Q: The target is an inhibitor I9 domain-containing protein from Rhizoctonia solani: MQASGRVPISRAGDSAIPGTYIVTLKPDCNLKSHLDSMKQTHQDATPSQFQVIHEFDILKGYQAKLGGPVLDHLTQRNDVKAIVEERRGTLDGIDALDGGY
The starting binder is an antibody Fv: VH: EVKLVESGGGLVQPGGSLKLSCATSGFTFGDYNMYWVRQNSEKRLEWVAFISSSGGSTFYADIVKGRFTISRDNAKNTLYLQMSRLKSEDTAMYYCTRAVNHLGKSYPGYGYLADWGQGTLVTVSA VL: DIQMTQTTSSLSASLGDRVTISCRASQDVVIFLNWYQQKPDGTVKLLIFYDDILQSGVPSRFSGSGSGTDYSLTISNLEQEDIATYFCQQNLNLPITFGGGTKLEIL

Predicted starting complex, target first:
Amino acid sequence: MQASGRVPISRAGDSAIPGTYIVTLKPDCNLKSHLDSMKQTHQDATPSQFQVIHEFDILKGYQAKLGGPVLDHLTQRNDVKAIVEERRGTLDGIDALDGGY
Amino acid sequence: EVKLVESGGGLVQPGGSLKLSCATSGFTFGDYNMYWVRQNSEKRLEWVAFISSSGGSTFYADIVKGRFTISRDNAKNTLYLQMSRLKSEDTAMYYCTRAVNHLGKSYPGYGYLADWGQGTLVTVSA
Amino acid sequence: DIQMTQTTSSLSASLGDRVTISCRASQDVVIFLNWYQQKPDGTVKLLIFYDDILQSGVPSRFSGSGSGTDYSLTISNLEQEDIATYFCQQNLNLPITFGGGTKLEIL
């Protein structure tokens, strides 16, 4: 059952890495079930429309290339907490974001 | 056990200089970005400076640009803050903090401040 | 810059109470909202990161919630050691910015 309203997409503006997003799920939801459902629903999607890049350990979420109807579908799902357009964060002049664990 | 120990604070006149140090242990220092954060007499916390894990990138709050220099010596597991042309509004407790970012290198943004030192007090007074 | 506002600067409650500390961001910070505890002796520790994830070693009576611009820290079953000032902080953009703090006193 779908919750009312859409999950907004947090846009990165000038810093955007186009087509790449971070998706997080609500606390009582299961990441594997979510991804299995998305893969089944979007079996015909191209890699630019749906491609999981990385699944996070510490929070229920993943990094993915998303576009078209896949991105629209995510905005309507009841298990999605946030959708964040990936951005060149501190990498312009910061060489070690991947070392900040 | 992660430890961050600041030193080098003290009383200094306006226009003076101080160099703060933060000795670290209990983690692989060169893997982590680091921040200096200060707390003024009104208890407001404000970010001062950032340095990437390799030391290759630095960023500063506008109010300290050109006067403060953040640096690190990964061989000595030590973070530094060189402060010059100090003003009375620089009076604060200065905290060394370790940044952690679990979202990896593809995620823009800045780590949360997982570990804090005890702070070192800088007082700028005529 | 993203401004963080904690309208309640001071709050009193009794042992065992449940309290909620509020934080508002000037723009959407999504999940990039963290909470810190500063004890009276000045020591600061992380409580909650990425909105609602509890830092290791922090008692489960602390929890975070919120979305968009409005966030809360909830402390259930208050204990004496919870006397502290609580700060929210966003780490979406530089400058990273903090709320003004909420000082919690136990009657």
């Amino acid at each position: 059952m779908q919750a009312s309203g859409r999950v907004p997409i947090s846009r990165a503006g000038d810093s955007a890495i186009p087509g790449t997003y971070i998706v997080t799920l609500k606390p009582d939801c299961n990441l594997k079930s979510h991804l299995d459902s998305m893969k089944q629903t979007h079996q015909d999607a191209t890699p630019s429309q749906f491609q999981v890049i990385h699944e996070f350990d510490i929070l229920k979420g993943y990094q993915a290339k998303l576009g078209g109807p896949v991105l629209d579908h995510l905005t309507q799902r009841n298990d999605v907490k946030a959708i964040v357009e990936e951005r060149r964060g501190t990498l312009d002049g910061i060489d070690a974001l991947d070392g900040g664990y | 056990e992660v430890k961050l120990v600041e030193s080098g604070g003290g009383l200094v006149q306006p226009g003076g200089s101080l160099k703060l140090s933060c000795a670290t242990s209990g983690f692989t220092f060169g893997d982590y970005n680091m921040y200096w954060v200060r707390q003024n007499s009104e208890k407001r916390l404000e970010w001062v400076a950032f340095i990437s894990s390799s030391g290759g990138s630095t960023f500063y709050a506008d109010i300290v640009k050109g006067r403060f220099t953040i640096s690190r010596d990964n061989a000595k597991n030590t973070l530094y803050l060189q402060m010059s042309r100090l003003k009375s509004e620089d009076t604060a407790m200065y905290y060394c903090t370790r940044a952690v970012n679990h979202l990896g290198k593809s995620y823009p943004g800045y780590g949360y401040l997982a570990d804090w030192g005890q702070g070192t007090l800088v007082t700028v007074s005529a | 810059d993203i401004q963080m506002t904690q309208t309640t600067s001071s709050l009193s409650a009794s042992l065992g109470d449940r309290v909620t500390i509020s934080c508002r961001a000037s723009q959407d910070v999504v999940i990039f909202l963290n909470w810190y505890q500063q004890k009276p002796d000045g020591t600061v520790k992380l409580l909650i990161f990425y909105d609602d994830i509890l830092q290791s070693g922090v008692p489960s009576r602390f929890s975070g919630s919120g979305s968009g611009t409005d966030y809360s820290l909830t402390i259930s079953n208050l204990e004496q050691e919870d006397i502290a000032t609580y700060f929210c902080q966003q780490n979406l953009n530089l400058p990273i910015t903090f709320g003004g703090g909420t000082k919690l006193e136990i009657l």
Where do they meet?

A: CDR-H3 lies against target Ile22, Phe56, Ile58 and the loop around Arg87, while the light chain meets Leu59, Lys81 and Val84. Binder residues carry H: or L:, target residues have no prefix, and numbering is sequential along each chain. All structures and outcomes are computed, with effects judged by scoring a predicted interface. Each mutant is compared with the parent, the best design so far.

Q: What do H:N33T, H:Y107N, H:G109S and L:F32M do together?

A: Predicted binding is about unchanged, so the parent stays. The pose shifts, and position H:107 trades Ile22 for Arg87. The other three swaps make little or no contact. H:Ser57 gains Leu91, while contacts with Asp98 and Tyr101 are lost.

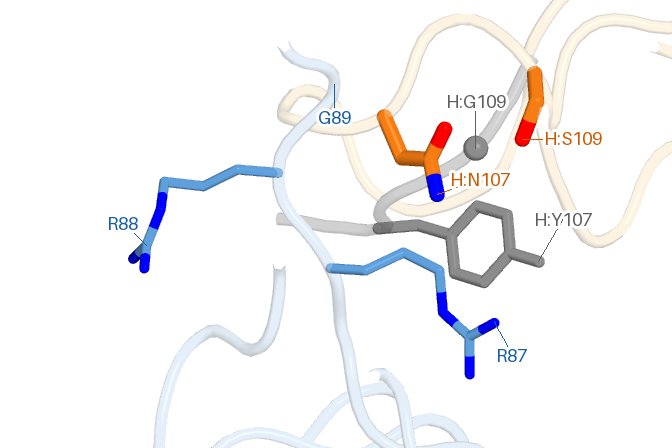
H:Y107N and H:G109S near Arg87, Arg88 and Gly89, with the old binder laid onto the new pose; old side chains are gray, new ones orange and target residues blue. In every panel, a dashed line is a polar contact in that particular model; the text goes by what most predictions agree on, which may be fewer bonds.

Q: And H:N101L with H:Y107L?

A: This pair is predicted to weaken binding and is dropped. In the parent, H:Asn101 makes a backbone hydrogen bond with Gly100, and H:Tyr107 rests on Ile22. The mutant has no reliable pose, so the cause is unclear.

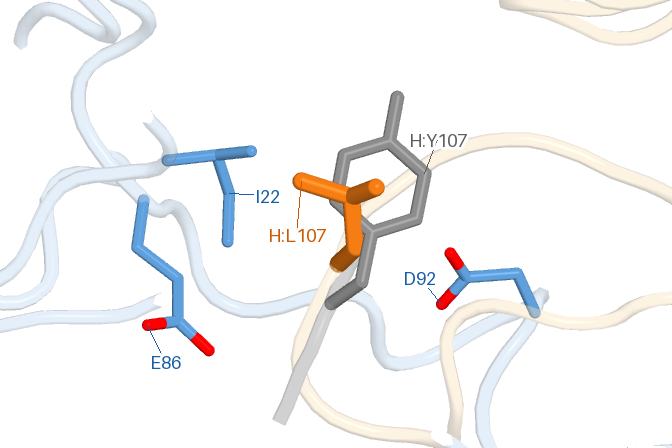
H:Y107L with target Ile22, Glu86 and Asp92.

Q: What about H:S54A in CDR-H2?

A: The score hardly moves. Removing the hydroxyl costs a hydrogen bond to Asp95, and contacts with Asp98 and Tyr101 also fade, suggesting that these matter little. Serine stays.

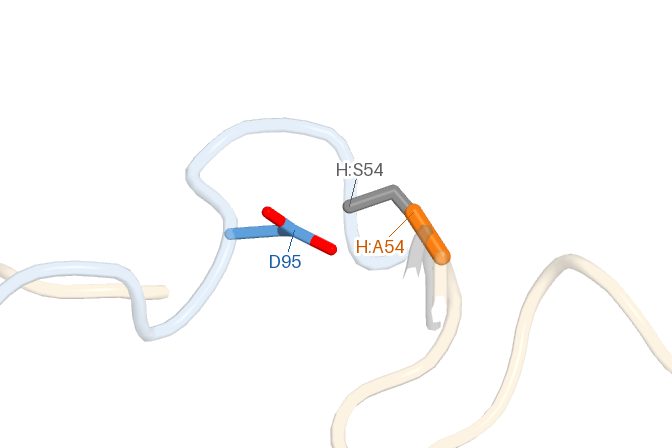
H:S54A beside target Asp95.

Q: How do H:D31S, H:V100M, H:N101S and H:G109T fare?

A: The modelled interaction is about as strong, and the parent stands. Both backbone hydrogen bonds to Gly100 disappear, as does packing on Tyr101, so the target's tail seems dispensable here. In the shifted pose, H:Leu103 replaces H:Tyr107 against Ile22.

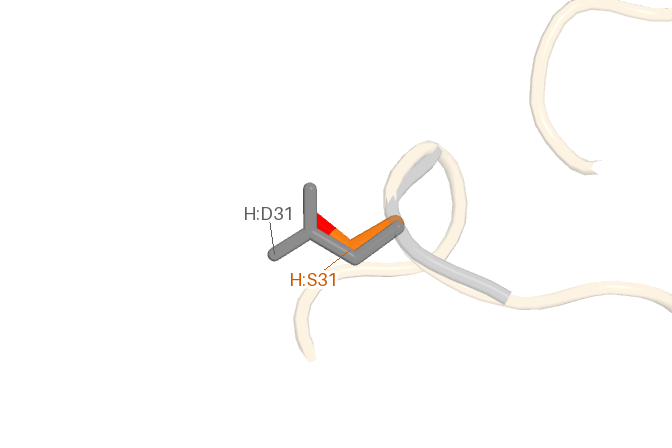
H:D31S, with the old binder laid onto the new pose and no target residue near enough to draw.

Q: What comes of H:L103F with L:D52Y?

A: They are predicted to boost binding, and this mutant becomes the parent. H:Leu103 packs only against Phe56, whereas the broader phenylalanine ring spans Ile22, Phe56 and Leu59, a hydrophobic patch. In CDR-L2, a salt bridge to Lys81 gives way to tyrosine packing against Pro27 and Lys81. The pose shifts, and L:Gly66 gains a backbone hydrogen bond to Lys81. Either swap, or both, could be responsible.

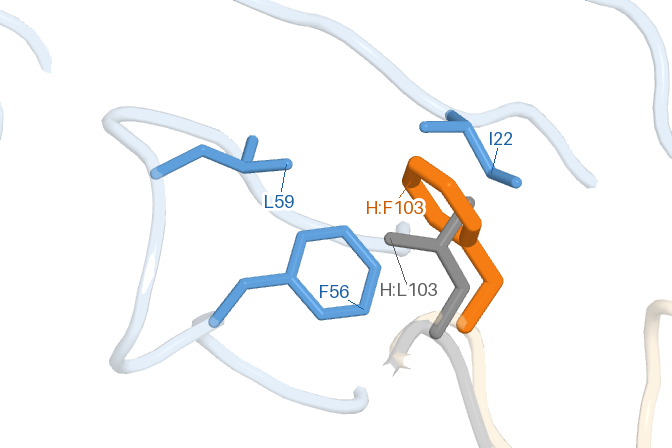
H:L103F with target Ile22, Phe56 and Leu59.

Q: What about H:N33D, H:F103Y, H:Y110Q and L:I31T?

A: The mutant is far inferior by the score and is discarded. No trustworthy pose emerges. In the parent, H:Phe103 covers the hydrophobic patch, H:Tyr110 rests on Leu91, L:Ile31 brushes Thr24, Lys81 and Ala82, and H:Asn33 has no lasting contact. All four swaps add polarity, which may suit these largely nonpolar contacts poorly, but none can be singled out.

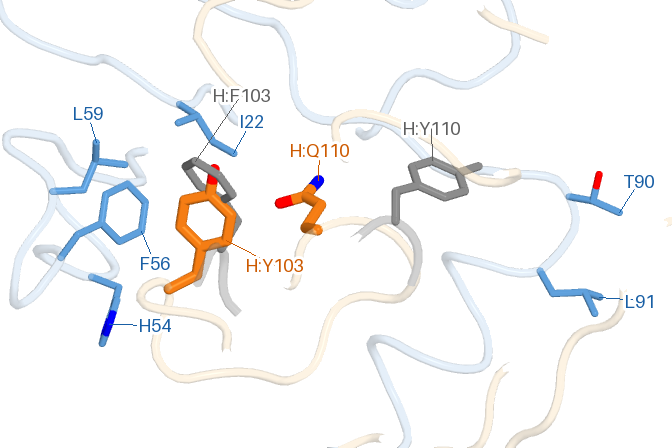
H:F103Y and H:Y110Q with target Ile22, His54, Phe56, Leu59, Thr90 and Leu91.

Q: And L:Y52L alone?

A: The modelled interaction gets much weaker, with no dependable pose, so tyrosine stays. Leucine probably cannot reproduce the flat ring's fit against Pro27 and Lys81, and it also lacks the charge that lets the original aspartate pair with Lys81.

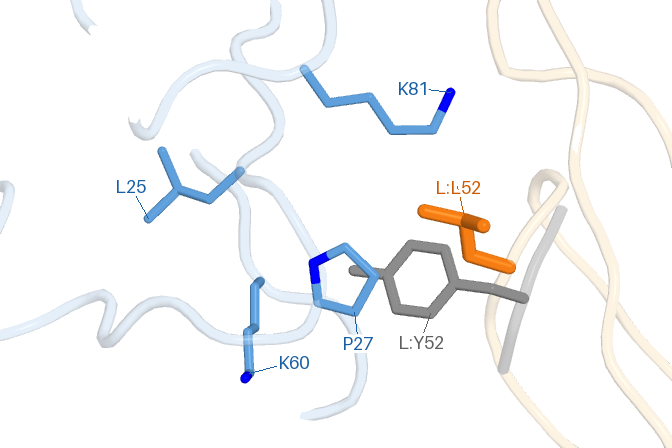
L:Y52L with target Leu25, Pro27, Lys60 and Lys81.

Q: What does H:G56T do?

A: It leaves predicted binding much the same and is not kept. This CDR-H2 glycine has no stable contact, and threonine only grazes Asp92, as befits a position at the rim.

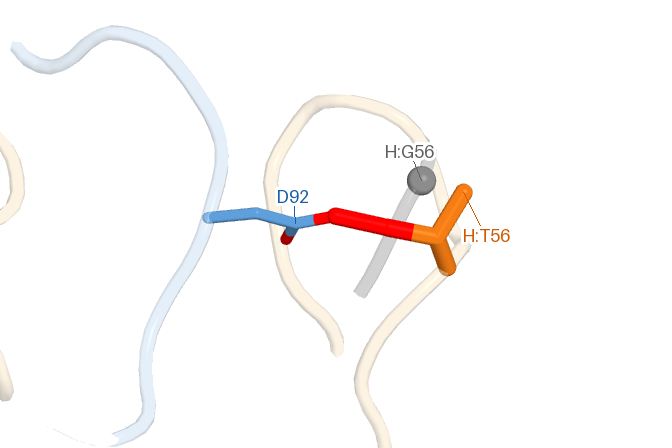
H:G56T beside target Asp92.

Q: How about L:D51G?

A: This swap is predicted to diminish binding sharply, so aspartate stays. L:Asp51 packs against Lys81 and forms a salt bridge with it. Glycine can do neither and may also loosen the loop, which could explain why no convincing pose remains.

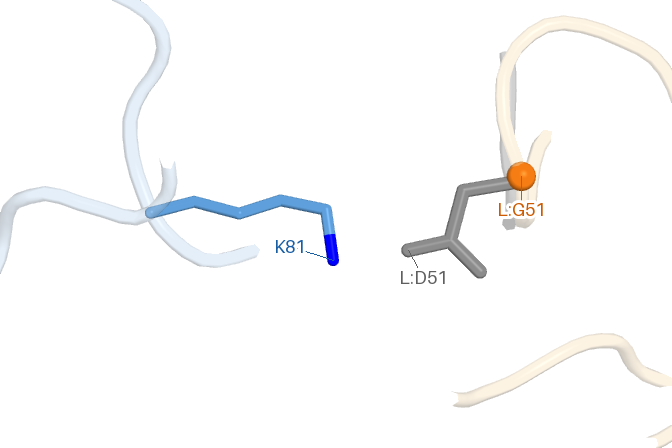
L:D51G beside target Lys81.

Q: And next along that loop, L:I53V?

A: The mutant is level with the parent by the score. Isoleucine packs on Leu59, while valine, one carbon smaller, only skims Ile58 and Leu59 in a shifted pose. A snug fit seems optional here, though isoleucine stays.

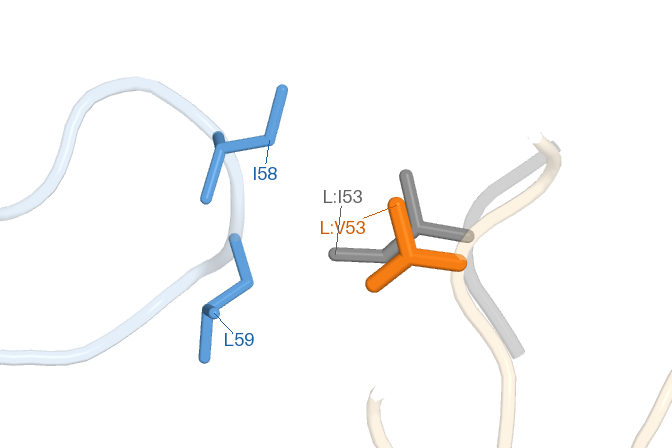
L:I53V with target Ile58 and Leu59.

Q: What happens with H:D31S, H:G56R, H:S57K and H:P108F?

A: No real change in binding is predicted, and the parent is retained. The pose shifts, and position H:108 goes from touching Gly89 to covering Ile22, Val84, Glu86 and Arg87. H:Lys57 meets Asp92 where serine meets Ile94, and the other two swaps make only glancing contact. The contacts do not explain why the extra packing brings no net gain.

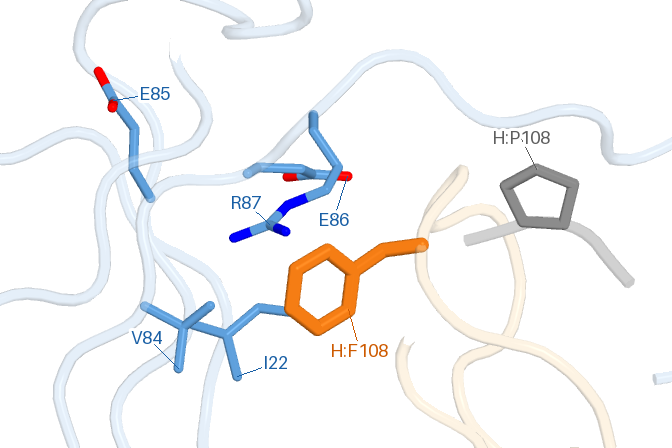
H:P108F with target Ile22, Val84, Glu85, Glu86 and Arg87, the old binder laid onto the new pose.

Q: What about L:L92Y in CDR-L3?

A: It is predicted to strengthen binding and is carried forward. Leucine scarcely reaches Arg87, whereas tyrosine packs against it and adds a hydrogen bond involving the backbone. Aromatic rings lie well against arginine's long, flat-tipped side chain, a likely reason for the gain.

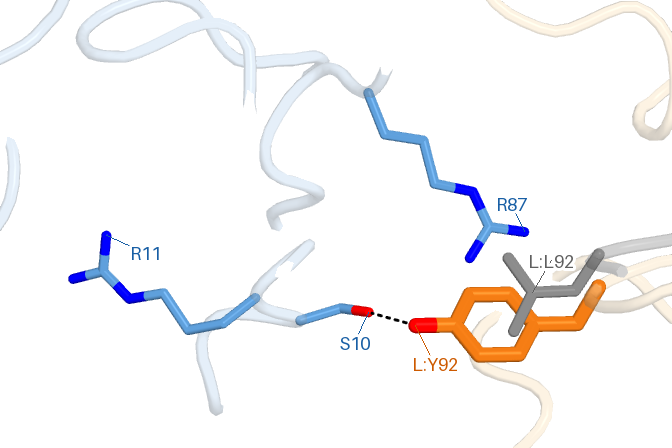
L:L92Y with target Ser10, Arg11 and Arg87.

Q: And H:N101Y, H:S106R, L:D51L and L:L94R?

A: This mutant is expected to be a weaker binder and is set aside. H:Ser106 hydrogen bonds to Glu86, but arginine merely packs there despite its complementary charge. L:Leu51 gives up the salt bridge to Lys81, and L:Ile31 also loses its packing on that lysine. The other two swaps contribute little contact. The lost bridge is a plausible cause, given L:D51G, but is not isolated here.

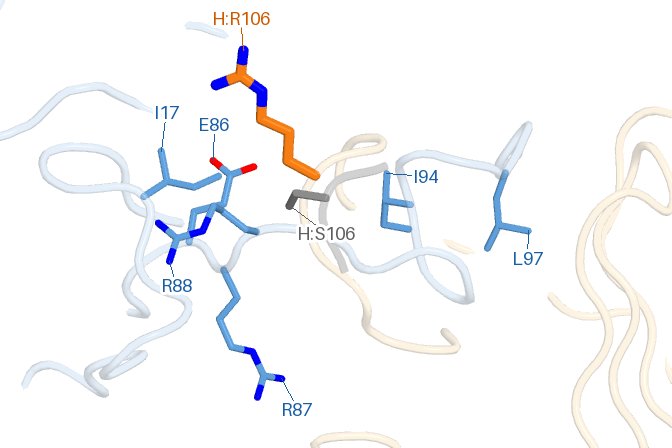
H:S106R with target Ile17, Glu86, Arg87, Arg88, Ile94 and Leu97.

Q: What do H:V100P, H:Y107R, H:P108I and H:G109T do in CDR-H3?

A: The modelled interaction gets much stronger, making this the new parent. H:Tyr107 engages only Arg87. Arginine extends across Ile22, Val84, Glu86 and Arg87 and makes backbone hydrogen bonds with Glu85 and Glu86, despite the like charge of Arg87 nearby. H:Ile108 packs on Ile22 and Phe56, where proline has no steady contact.

As the pose shifts, H:Phe103 leaves Ile22 for Ile58 and gains a backbone hydrogen bond to His54, while H:Lys105 gains one to Gln63. Positions H:100 and H:109 stay off the target but may shape the loop. The credit belongs to the four together.

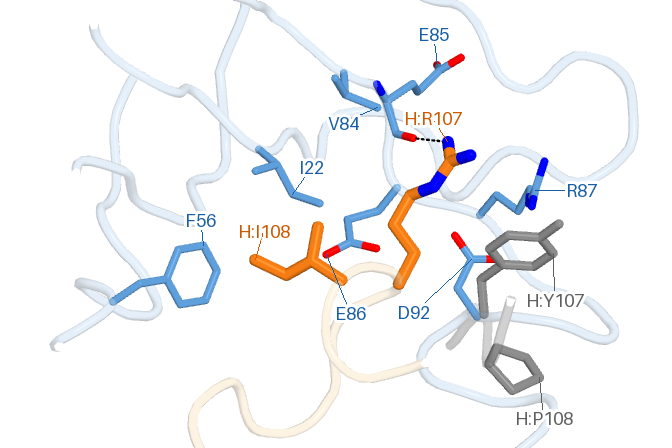
H:Y107R and H:P108I with target Ile22, Phe56, Val84, Glu85, Glu86, Arg87 and Asp92.

Q: What about H:G104S?

A: The mutant is inferior by the score, so glycine stays. Serine packs on His54 and Phe56, where glycine just brushes His54 and Tyr101. However, neighbouring H:Phe103 loses its bond to His54 and its packing on Phe56 and Ile58. Even a small side chain appears to crowd this turn.

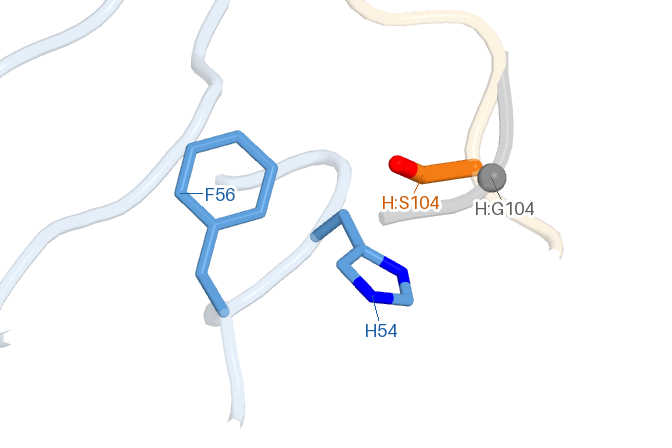
H:G104S with target His54 and Phe56.

Q: Which design is best overall?

A: The one carrying H:V100P, H:L103F, H:Y107R, H:P108I, H:G109T, L:D52Y and L:L92Y. It has a confidently modelled interface and is expected to be a far stronger binder than the start.

Its sequence is: VH: EVKLVESGGGLVQPGGSLKLSCATSGFTFGDYNMYWVRQNSEKRLEWVAFISSSGGSTFYADIVKGRFTISRDNAKNTLYLQMSRLKSEDTAMYYCTRAPNHFGKSRITYGYLADWGQGTLVTVSA VL: DIQMTQTTSSLSASLGDRVTISCRASQDVVIFLNWYQQKPDGTVKLLIFYDYILQSGVPSRFSGSGSGTDYSLTISNLEQEDIATYFCQQNYNLPITFGGGTKLEIL

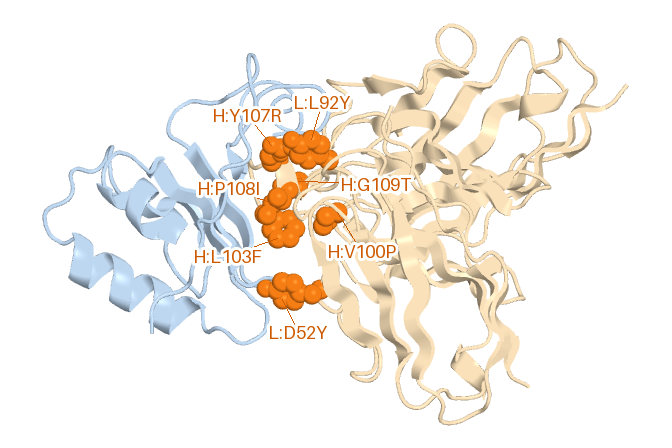
The final complex, with the target pale blue, the binder pale orange and side chains that differ from the start as orange spheres.

Q: What does this target want from a binder?

A: The predictions favor nonpolar cover for Ile22, Phe56, Ile58 and Leu59, supplied by H:Phe103 and H:Ile108, with glycine at H:104 leaving the loop room. Along Val84 to Arg87, they favor side chains that both pack and hydrogen bond, with L:Tyr92 supported by its own swap and H:Arg107 as part of a group. Around Lys81 and Pro27, they favor an acid at L:51 beside an aromatic ring at L:52.

They argue against removing that acid, putting leucine at L:52, adding a side chain at H:104, or making several hydrophobic contacts polar at once. Swaps in CDR-H2 and contacts with the target's tail make little predicted difference.